Designing a nanobody against a bacterial Fic family protein

Target, a bacterial Fic family protein (possibly a single domain of it): MTFPVSEQVTEQVKKLVKVLDKEMDRQEIQNKLGLSHRENFRSNYLKPALNVGFVEMTIPDKPNSSLQKYRLTILGKQLKGKL

Starting binder, a 120-residue nanobody: EVQLVESGGGLVQPGGSLRLSCAASGFTGVIYAMAWFRQAPGKEREFVAESELGRPPDYGASVVGRFTMSRDDSKNTVYLQMNSLRAEDTAVYYCAADEEESQSADWDYWGQGTLVTVSS

The predicted pose of the binder on its target:
């Protein structure tokens, strides 16, 4: 897909991409964004960023791993450079 | 292994009340977080309420002020007290749980759901 539909680059996704550095777990990212509600973060920030391909899991084979972290993809780094 | 079983669904008139229960089993310790979601026919699953250990419950905007979530840790059970029910509350209600503070984007465990129909 060359370009996603309108929902895929929200302000929430941009904010996540801005704060994501190297590898961070879910709690670290959420805290850096100043968000107190876990489901709001997961549903409105993390999942959309994963779905549009700006963020990826470090352990994709075990999505529920307690060691799971997240990092920017090549596309995510390109977006971050423009923000 | 880990199971979540919802109960209490049924048919109720607009303005009525219903209490849902979600009993959790197979967990080895205190459950970190439990939540309620709902899915109406032809719609995406919608967040309803969440209870995290050590925090007050959080609610979806469409239900705040009408629904109350509570926990009974001695029974590993959460409840959803639904008041002032409306037709748009008709949905299958799902319970979800995370046993530990999850690093995952998704909930670890899901129940099979209980149907709530609000109709005159």
């Amino acid at each position: 897909m060359t370009f996603p539909v309108s929902e895929q680059v929200t302000e929430q996704v941009k904010k996540l991409v801005k704060v994501l550095d190297k590898e961070m777990d879910r709690q670290e990212i959420q805290n850096k964004l100043g968000l107190s509600h876990r489901e709001n973060f997961r549903s409105n920030y993390l999942k959309p960023a994963l779905n549009v391909g700006f963020v990826e899991m470090t352990i994709p084979d075990k999505p529920n791993s307690s060691l799971q972290k997240y990092r920017l993809t090549i596309l995510g780094k390109q977006l971050k450079g423009k923000l | 292994e880990v199971q979540l079983v919802e109960s209490g669904g049924g048919l109720v008139q607009p303005g009525g009340s219903l209490r849902l229960s979600c009993a959790a089993s197979g967990f080895t310790g205190v459950i970190y977080a439990m939540a309620w979601f709902r899915q109406a026919p032809g719609k995406e699953r919608e967040f309803v309420a969440e209870s995290e250990l050590g925090r007050p419950p959080d609610y979806g905007a469409s239900v705040v002020g009408r629904f109350t979530m509570s926990r009974d840790d001695s029974k590993n059970t959460v409840y959803l007290q639904m008041n002032s029910l409306r037709a748009e509350d008709t949905a299958v209600y799902y319970c979800a749980a995370d046993e530990e503070e999850s690093q995952s984007a998704d909930w670890d465990y899901w129940g099979q759901g209980t149907l709530v129909t609000v109709s005159s």

The site centered on the target's helical residues Arg26, Arg38, Glu39, Arg42 and Lys47, bordered by strand residues Met57 and Tyr70 and by loops carrying His37, Pro63 and Asn64. The starting binder met this largely basic surface with acids: Glu50 and Glu52 in CDR2, and Asp98, Glu101 and Asp106 in CDR3. Residues are numbered sequentially along each chain, not by an antibody scheme.

All structures and outcomes here were computed, and none was tested experimentally. Each variant made swaps in the binder and was compared with the current lead, initially the starting design.

1. Modeling suggested that, upon Arg55Lys/Ser104Asp, the binder lost much of its affinity. Arg55 in CDR2 had hydrogen-bonded to the backbone of target Ser36, and Ser104 in CDR3 to target Arg42, Pro63 and Asn64. The variant could not be placed reliably, so neither swap could be singled out. The starting design stayed.

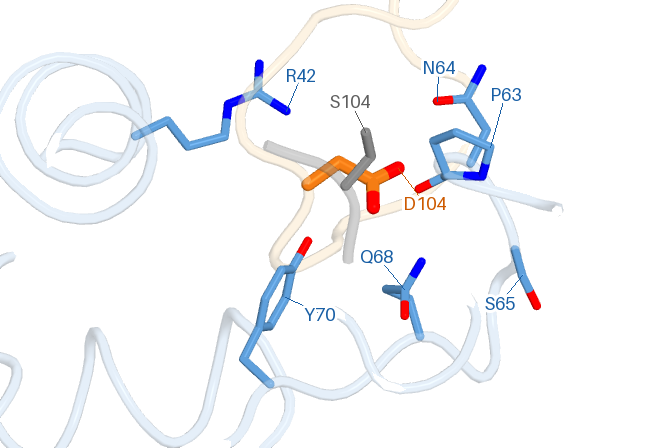
Ser104Asp laid onto the earlier pose, with the old side chain gray, the new one orange, and target residues including Arg42, Pro63 and Asn64 blue. The close-ups each come from a single predicted structure, whose polar contacts are dashed; the text follows the consensus of the predictions, so the two can differ.

2. Carrying Pro56Ser/Ala105Pro, the binder was predicted to attach far more firmly. Ser56 only grazed target His37. In CDR3, Ala105 had touched target Leu46 and hydrogen-bonded through its backbone to Tyr70, whereas Pro105 rested against target Met57. Binder Glu50 traded its salt bridge with target Arg38 for a bond to that residue's backbone. Proline may have stiffened CDR3 in a useful shape, though the swaps were not separated. Both entered the current lead.

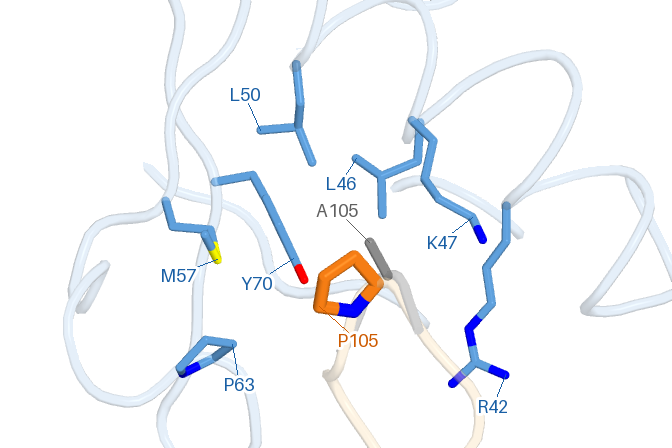
Ala105Pro among target Leu46, Met57 and Tyr70.

3. As far as predicted binding went, Glu52Gln/Pro105Glu was strongly detrimental. No trustworthy pose emerged. Glutamine removed the charge with which Glu52 had paired with target Arg38, while glutamate brought a charge to the nonpolar spot by target Met57. Either could have been costly, and both were dropped.

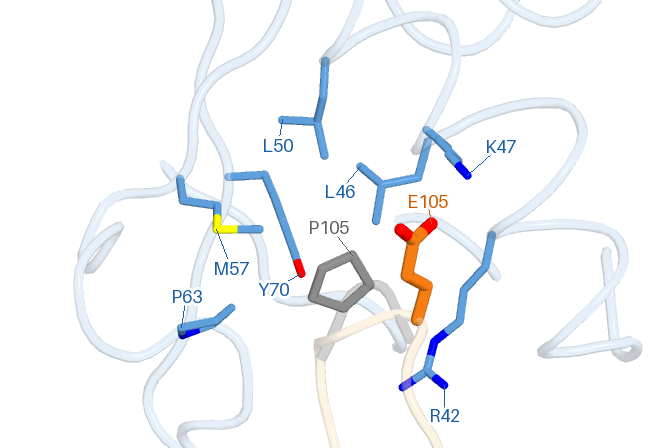
Pro105Glu near target Leu46, Lys47 and Met57.

4. The Ala33Pro/Pro105Leu variant was predicted to bind less strongly than the current lead. Pro33 in CDR1 lay against target Arg38, as alanine had. Leu105 reached beyond target Met57 to Leu46, Lys47, Leu50 and Tyr70, but binder Ser102 and Asp106 lost hydrogen bonds to target Arg42. Fuller packing may have come at the expense of the loop's fit. The lead was unchanged.

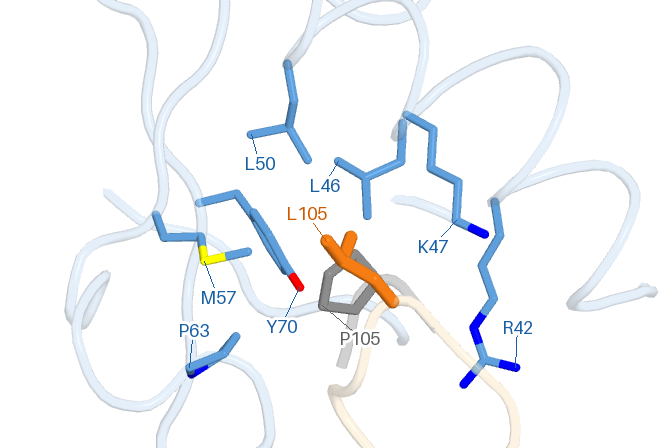
Pro105Leu beside target Leu46, Leu50 and Met57.

5. For Tyr32Ile/Glu101Arg, modeled binding was stronger than that of the current lead. Ile32, like the tyrosine, just brushed target Arg38. Glu101 had by now only skimmed target Gln27, and Arg101 lay loosely by target Asp25 and Ser66, while binder Gln103 gained contact with that serine. A positive charge near the aspartate may have helped, but such light contacts explained little. Both swaps were carried forward.

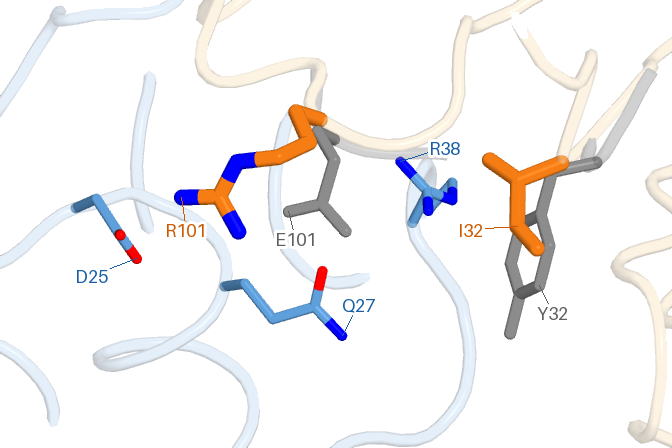
Glu101Arg and Tyr32Ile with target Asp25, Gln27 and Arg38.

6. Modeling suggested that, upon Ser56Asn/Pro105Lys, affinity fell sharply. The complex could not be modeled with confidence. Ser56 had been marginal to the interface, making lysine the likelier culprit: it replaced a rigid ring against target Met57 with a flexible, positive chain on an already basic surface. Neither swap was kept.

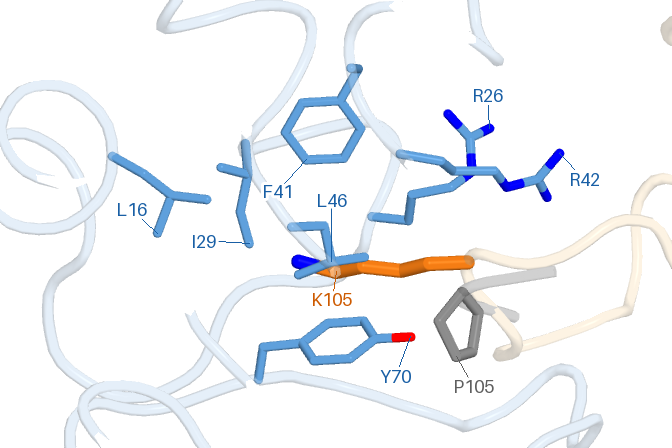
Pro105Lys laid onto the earlier pose, near target Arg26, Arg42 and Leu46.

7. Carrying Ser56Thr/Gln103Asp, the binder was expected to attach far less firmly. Thr56 grazed target His37 as serine had. Gln103 had hydrogen-bonded to the backbone of target Arg26 and Gln27; the shorter Asp103 lost the Gln27 bond and put a negative charge beside target Asp25. Lost reach and repulsion plausibly accounted for the result, and the lead stood.

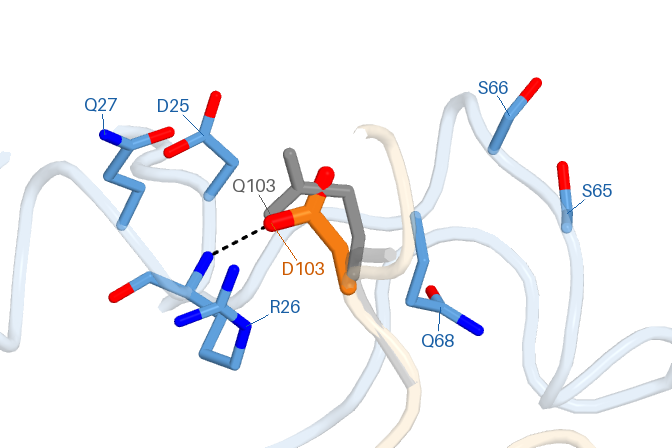
Gln103Asp beside target Asp25, Arg26 and Gln27.

8. For predicted binding, Ser104Thr/Pro105Ser was detrimental. Thr104 gained a hydrogen bond to target Arg42 but lost serine's bond to Asn64. Ser105 left target Met57 and recovered the Leu46 and Tyr70 contacts of the original alanine. This suggested that those contacts were worth less than proline's shape, although threonine may have shared the blame. The variant was set aside.

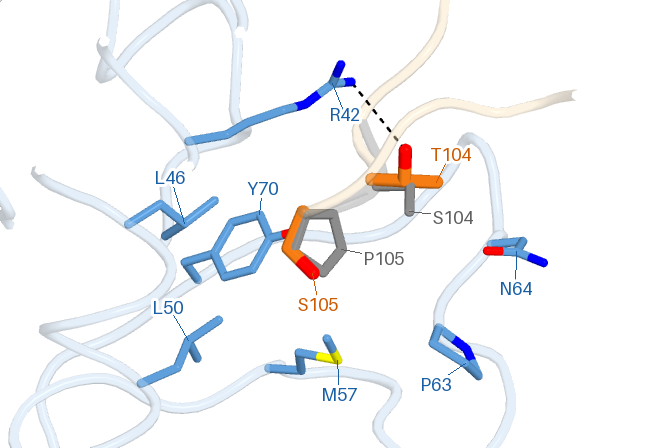
Pro105Ser and Ser104Thr with target Arg42, Leu46, Asn64 and Tyr70.

9. The Ile32Asp/Ser104Arg variant bound less strongly than the current lead in the model. Asp32 formed a salt bridge with target Arg38, and Arg104 kept serine's links to target Arg42 and Asn64. However, binder Gln103 lost its bond to target Gln27, and binder Trp107 slipped off Arg38. The new charge pair apparently did not offset these losses, and neither swap was adopted.

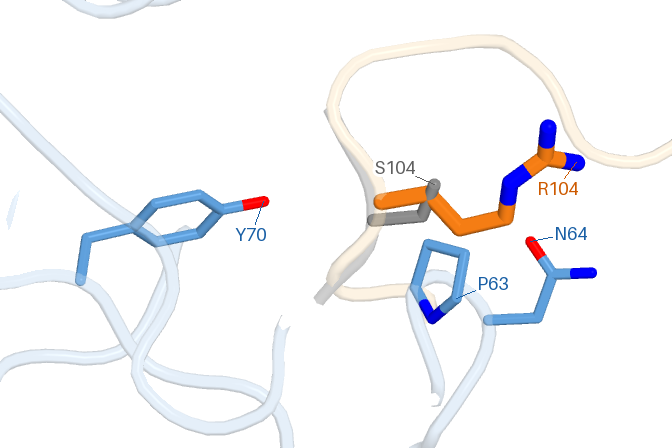
Ser104Arg near target Pro63, Asn64 and Tyr70.

10. For Arg55His/Asp98Trp, computed binding was weaker than that of the current lead. His55 held only faint contact with target Ser36 and His37. Trp98 lay against target Arg26, Arg38 and Arg42, but gave up aspartate's salt bridges to the latter pair. An aromatic ring can stack on arginine, yet here it seemed a poorer partner than an acid, even with binder Asp106 now pairing with Arg42. The lead was retained.

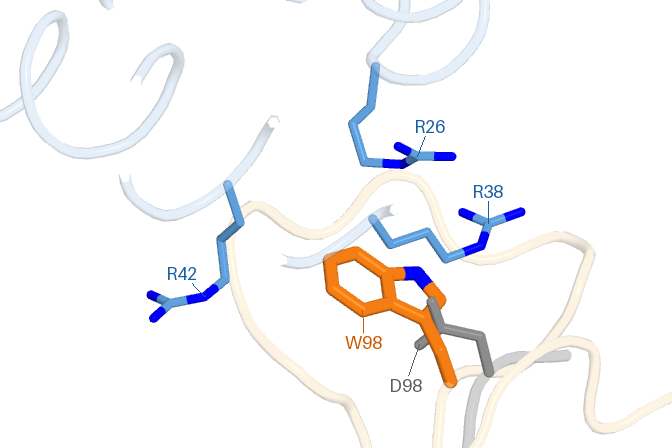
Asp98Trp among target Arg26, Arg38 and Arg42.

11. Modeling suggested that, upon Arg101Glu/Gln103Arg, the binder lost a great deal of affinity. Its pose shifted: Arg103 abandoned glutamine's bonds to target Arg26, Gln27 and Tyr70 and ended up loosely near Asp61 and Pro63, while Glu101 paired with target Lys62. Earlier leads had carried Glu101 in the original pose, which pointed to the loss of Gln103 as the main cause. Both swaps were discarded.

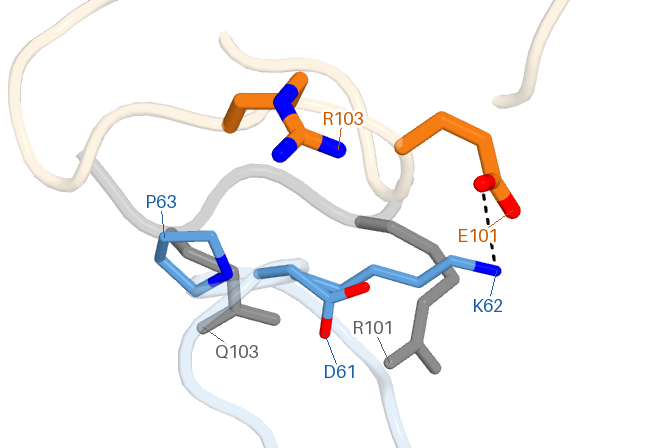
Gln103Arg and Arg101Glu by target Asp61, Lys62 and Pro63, with the old binder laid onto the new pose.

12. Carrying Asp98Asn/Ser104Thr, the binder was predicted to attach much less firmly. Asparagine resembles aspartate without the charge, and Asn98 lost the salt bridges to target Arg38 and Arg42. Thr104 still touched target Asn64 but made no hydrogen bonds to the target, and binder Ser102 lost its own. Threonine had accompanied a smaller drop in variant 8, which suggested that the charge at 98 mattered. The lead did not change.

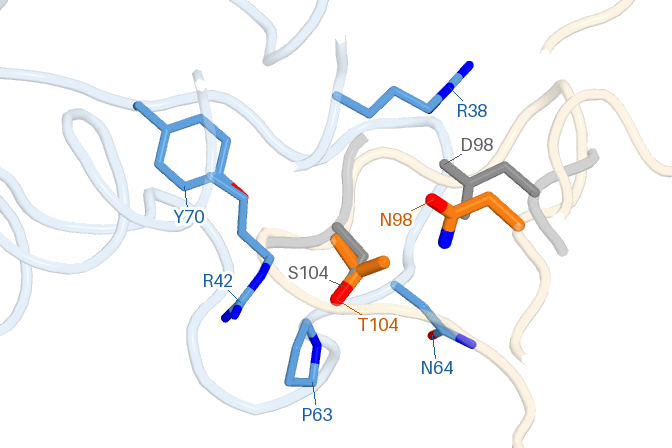
Ser104Thr and Asp98Asn with target Arg38, Arg42 and Asn64.

13. As far as modeled binding went, Glu52Arg/Pro57Arg was highly detrimental, leaving the binder's placement uncertain. Glu52 had formed a salt bridge with target Arg38, while Pro57 had merely skimmed target His37. Adding arginines to CDR2 probably turned attraction to Arg38 into repulsion. Neither was kept.

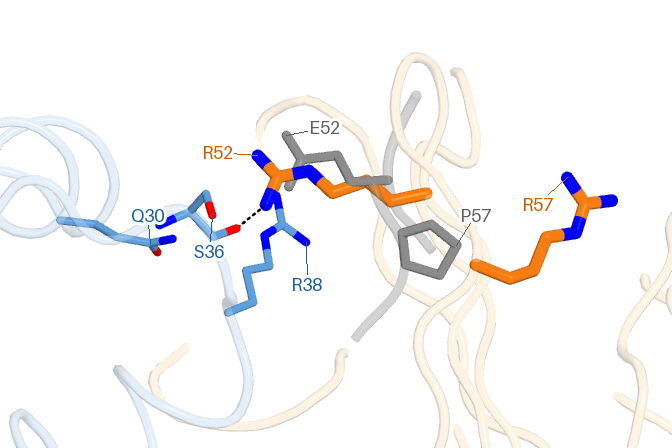
Glu52Arg and Pro57Arg near target Gln30, Ser36 and Arg38.

14. The Glu50His/Arg55Tyr variant was expected to bind far less strongly than the current lead, and no dependable pose was found. Glu50 had accepted hydrogen bonds from the backbone of target Arg38 and Glu39, a role well suited to a carboxylate and perhaps hard for histidine to fill. Arg55 had rested on target Ser36, and its replacement may also have hurt. The variant was dropped.

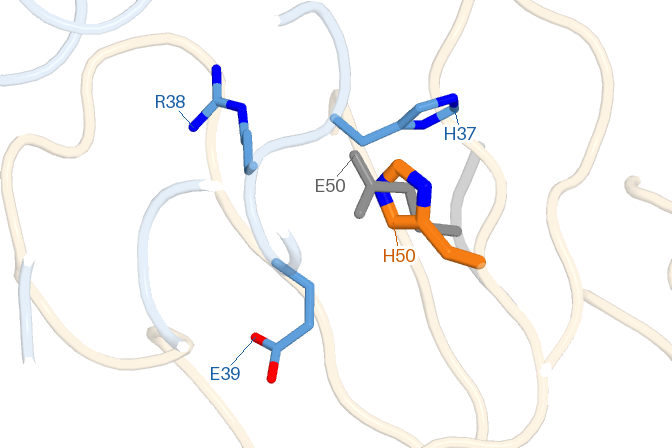
Glu50His beside target His37, Arg38 and Glu39.

15. For Ser102Thr/Gln103Glu, predicted binding was much weaker than that of the current lead. Thr102 lost serine's hydrogen bond to target Arg42. Glu103 kept glutamine's hydrogen bonds and added a salt bridge with target Arg26, but sat close to target Asp25 and lost contact with Ser66 and Gln68. As with Asp103, repulsion from Asp25 was a plausible cost. The lead stayed.

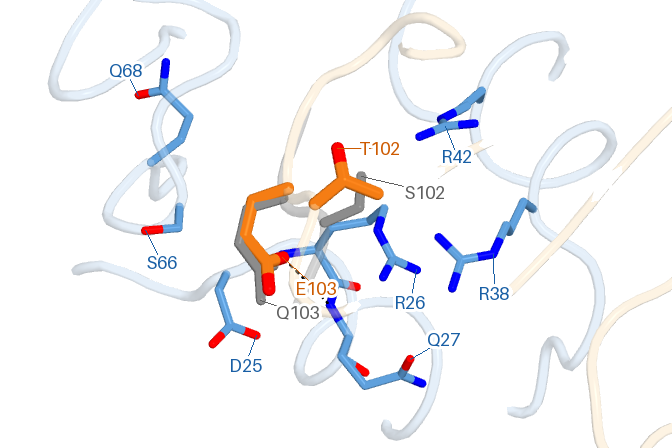
Gln103Glu and Ser102Thr with target Asp25, Arg26 and Arg42.

16. Modeling suggested that, upon Pro57Tyr/Ser104Gly, the binder gained affinity. Tyr57 touched target His37 as lightly as proline had. Gly104 gave up serine's contacts with target Asn64 but kept the backbone bond to Arg42, and binder Pro105 now reached target Pro63 as well as Met57. Glycine's small size and backbone freedom may have let the loop settle closer, though tyrosine could also have contributed. Both swaps joined the current lead.

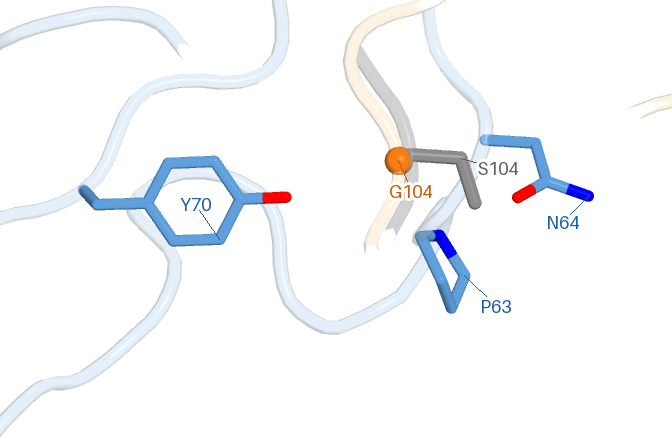
Ser104Gly near target Pro63, Asn64 and Tyr70.

17. Carrying Glu50Ser/Glu100Asp, the binder was predicted to attach less firmly. Neither shorter residue kept a lasting contact with the target. Glu100 in CDR3 had only brushed target Arg38, whereas Glu50 had lain against target His37 and Arg38 and bonded to the backbone of Arg38 and Glu39, so its loss probably mattered more. The lead was kept.

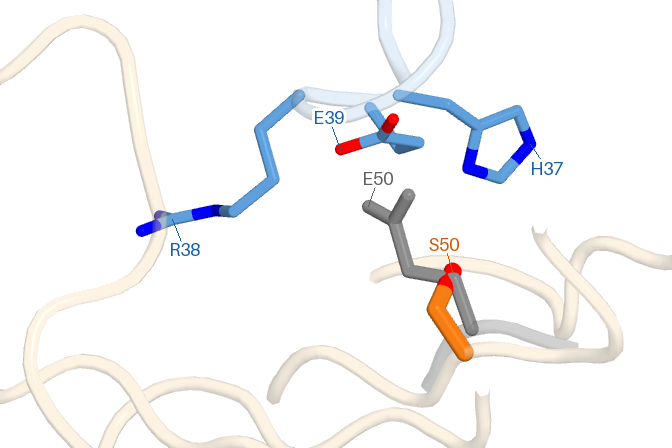
Glu50Ser beside target His37, Arg38 and Glu39.

18. For computed binding, Asp58Leu/Ser102Glu was severely detrimental. The model gave no reliable arrangement of the complex. Asp58 in CDR2 had lain against target His37, and Ser102 had hydrogen-bonded to target Arg26 and Arg42. Glutamate might suit those arginines in charge yet be too large for serine's place, though leucine could equally have been responsible. Both were rejected.

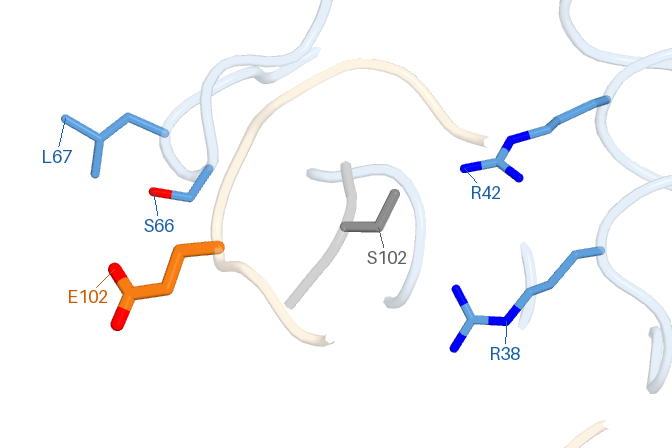
Ser102Glu laid onto the earlier pose, near target Arg38, Arg42 and Ser66.

19. The Ile32Leu/Pro105Tyr variant was predicted to bind less strongly than the current lead. Leu32 stayed marginal at target Arg38. Tyr105 extended to target Lys47 and Leu50 and made backbone hydrogen bonds to target Pro63, Asn64 and Tyr70. However, binder Asp106 came close to the like-charged target Glu39, and binder Ser102 lost its bond to target Arg42. As with Leu105, extra contact seemed to disturb the neighbors, and the variant was not adopted.

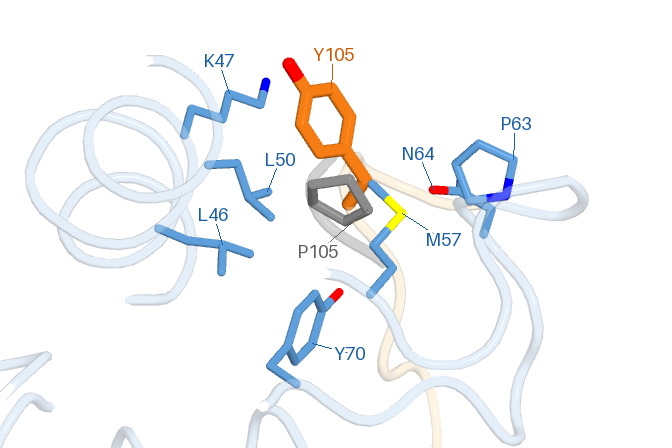
Pro105Tyr among target Lys47, Leu50, Met57 and Pro63.

The best design overall was variant 16, carrying Tyr32Ile/Pro56Ser/Pro57Tyr/Glu101Arg/Ser104Gly/Ala105Pro. It was predicted to bind far more strongly than the starting design, with a confidently modeled interface.

Final binder: EVQLVESGGGLVQPGGSLRLSCAASGFTGVIIAMAWFRQAPGKEREFVAESELGRSYDYGASVVGRFTMSRDDSKNTVYLQMNSLRAEDTAVYYCAADEERSQGPDWDYWGQGTLVTVSS

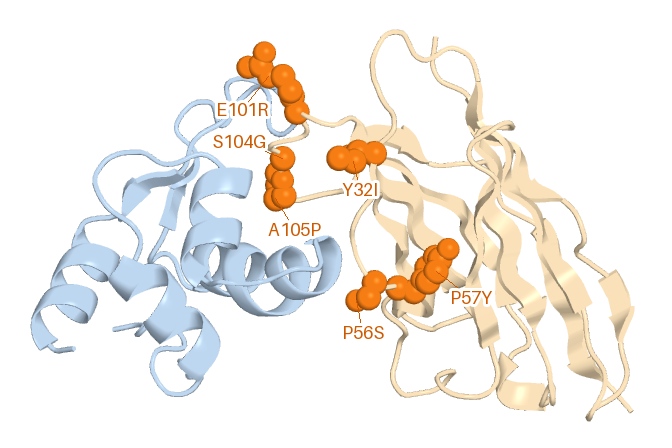
The whole final complex, with the target pale blue, the binder pale orange and the side chains that differ from the start as orange spheres.

Because swaps came in pairs, the preferences at single positions remained inferences. The predictions favored acids around target Arg38 and Arg42: binder Glu52 and Asp98 for salt bridges, and Glu50 to reach the backbone of target Arg38 and Glu39. Binder Phe37, Phe47 and Trp107 at target Glu39, and Asp106 at target Lys47, also carried the interface but were never varied.

In CDR3, the predictions favored a small Ser102 bonding to target Arg42, a neutral Gln103 reaching the backbone of target Arg26 and Gln27, glycine at 104, and proline at 105 against target Met57 and Pro63. They also favored keeping binder Arg55 by target Ser36. Binder positions 32, 56, 57 and 101 changed along the way but touched the target too lightly to support firm rules.

The predictions argued against removing the acids at binder positions 50, 52 and 98, putting a charge at 103, enlarging 102 or 104, and replacing Pro105. Added salt bridges or broader packing did not rescue variants that lost the loop's existing hydrogen bonds or brought like charges together.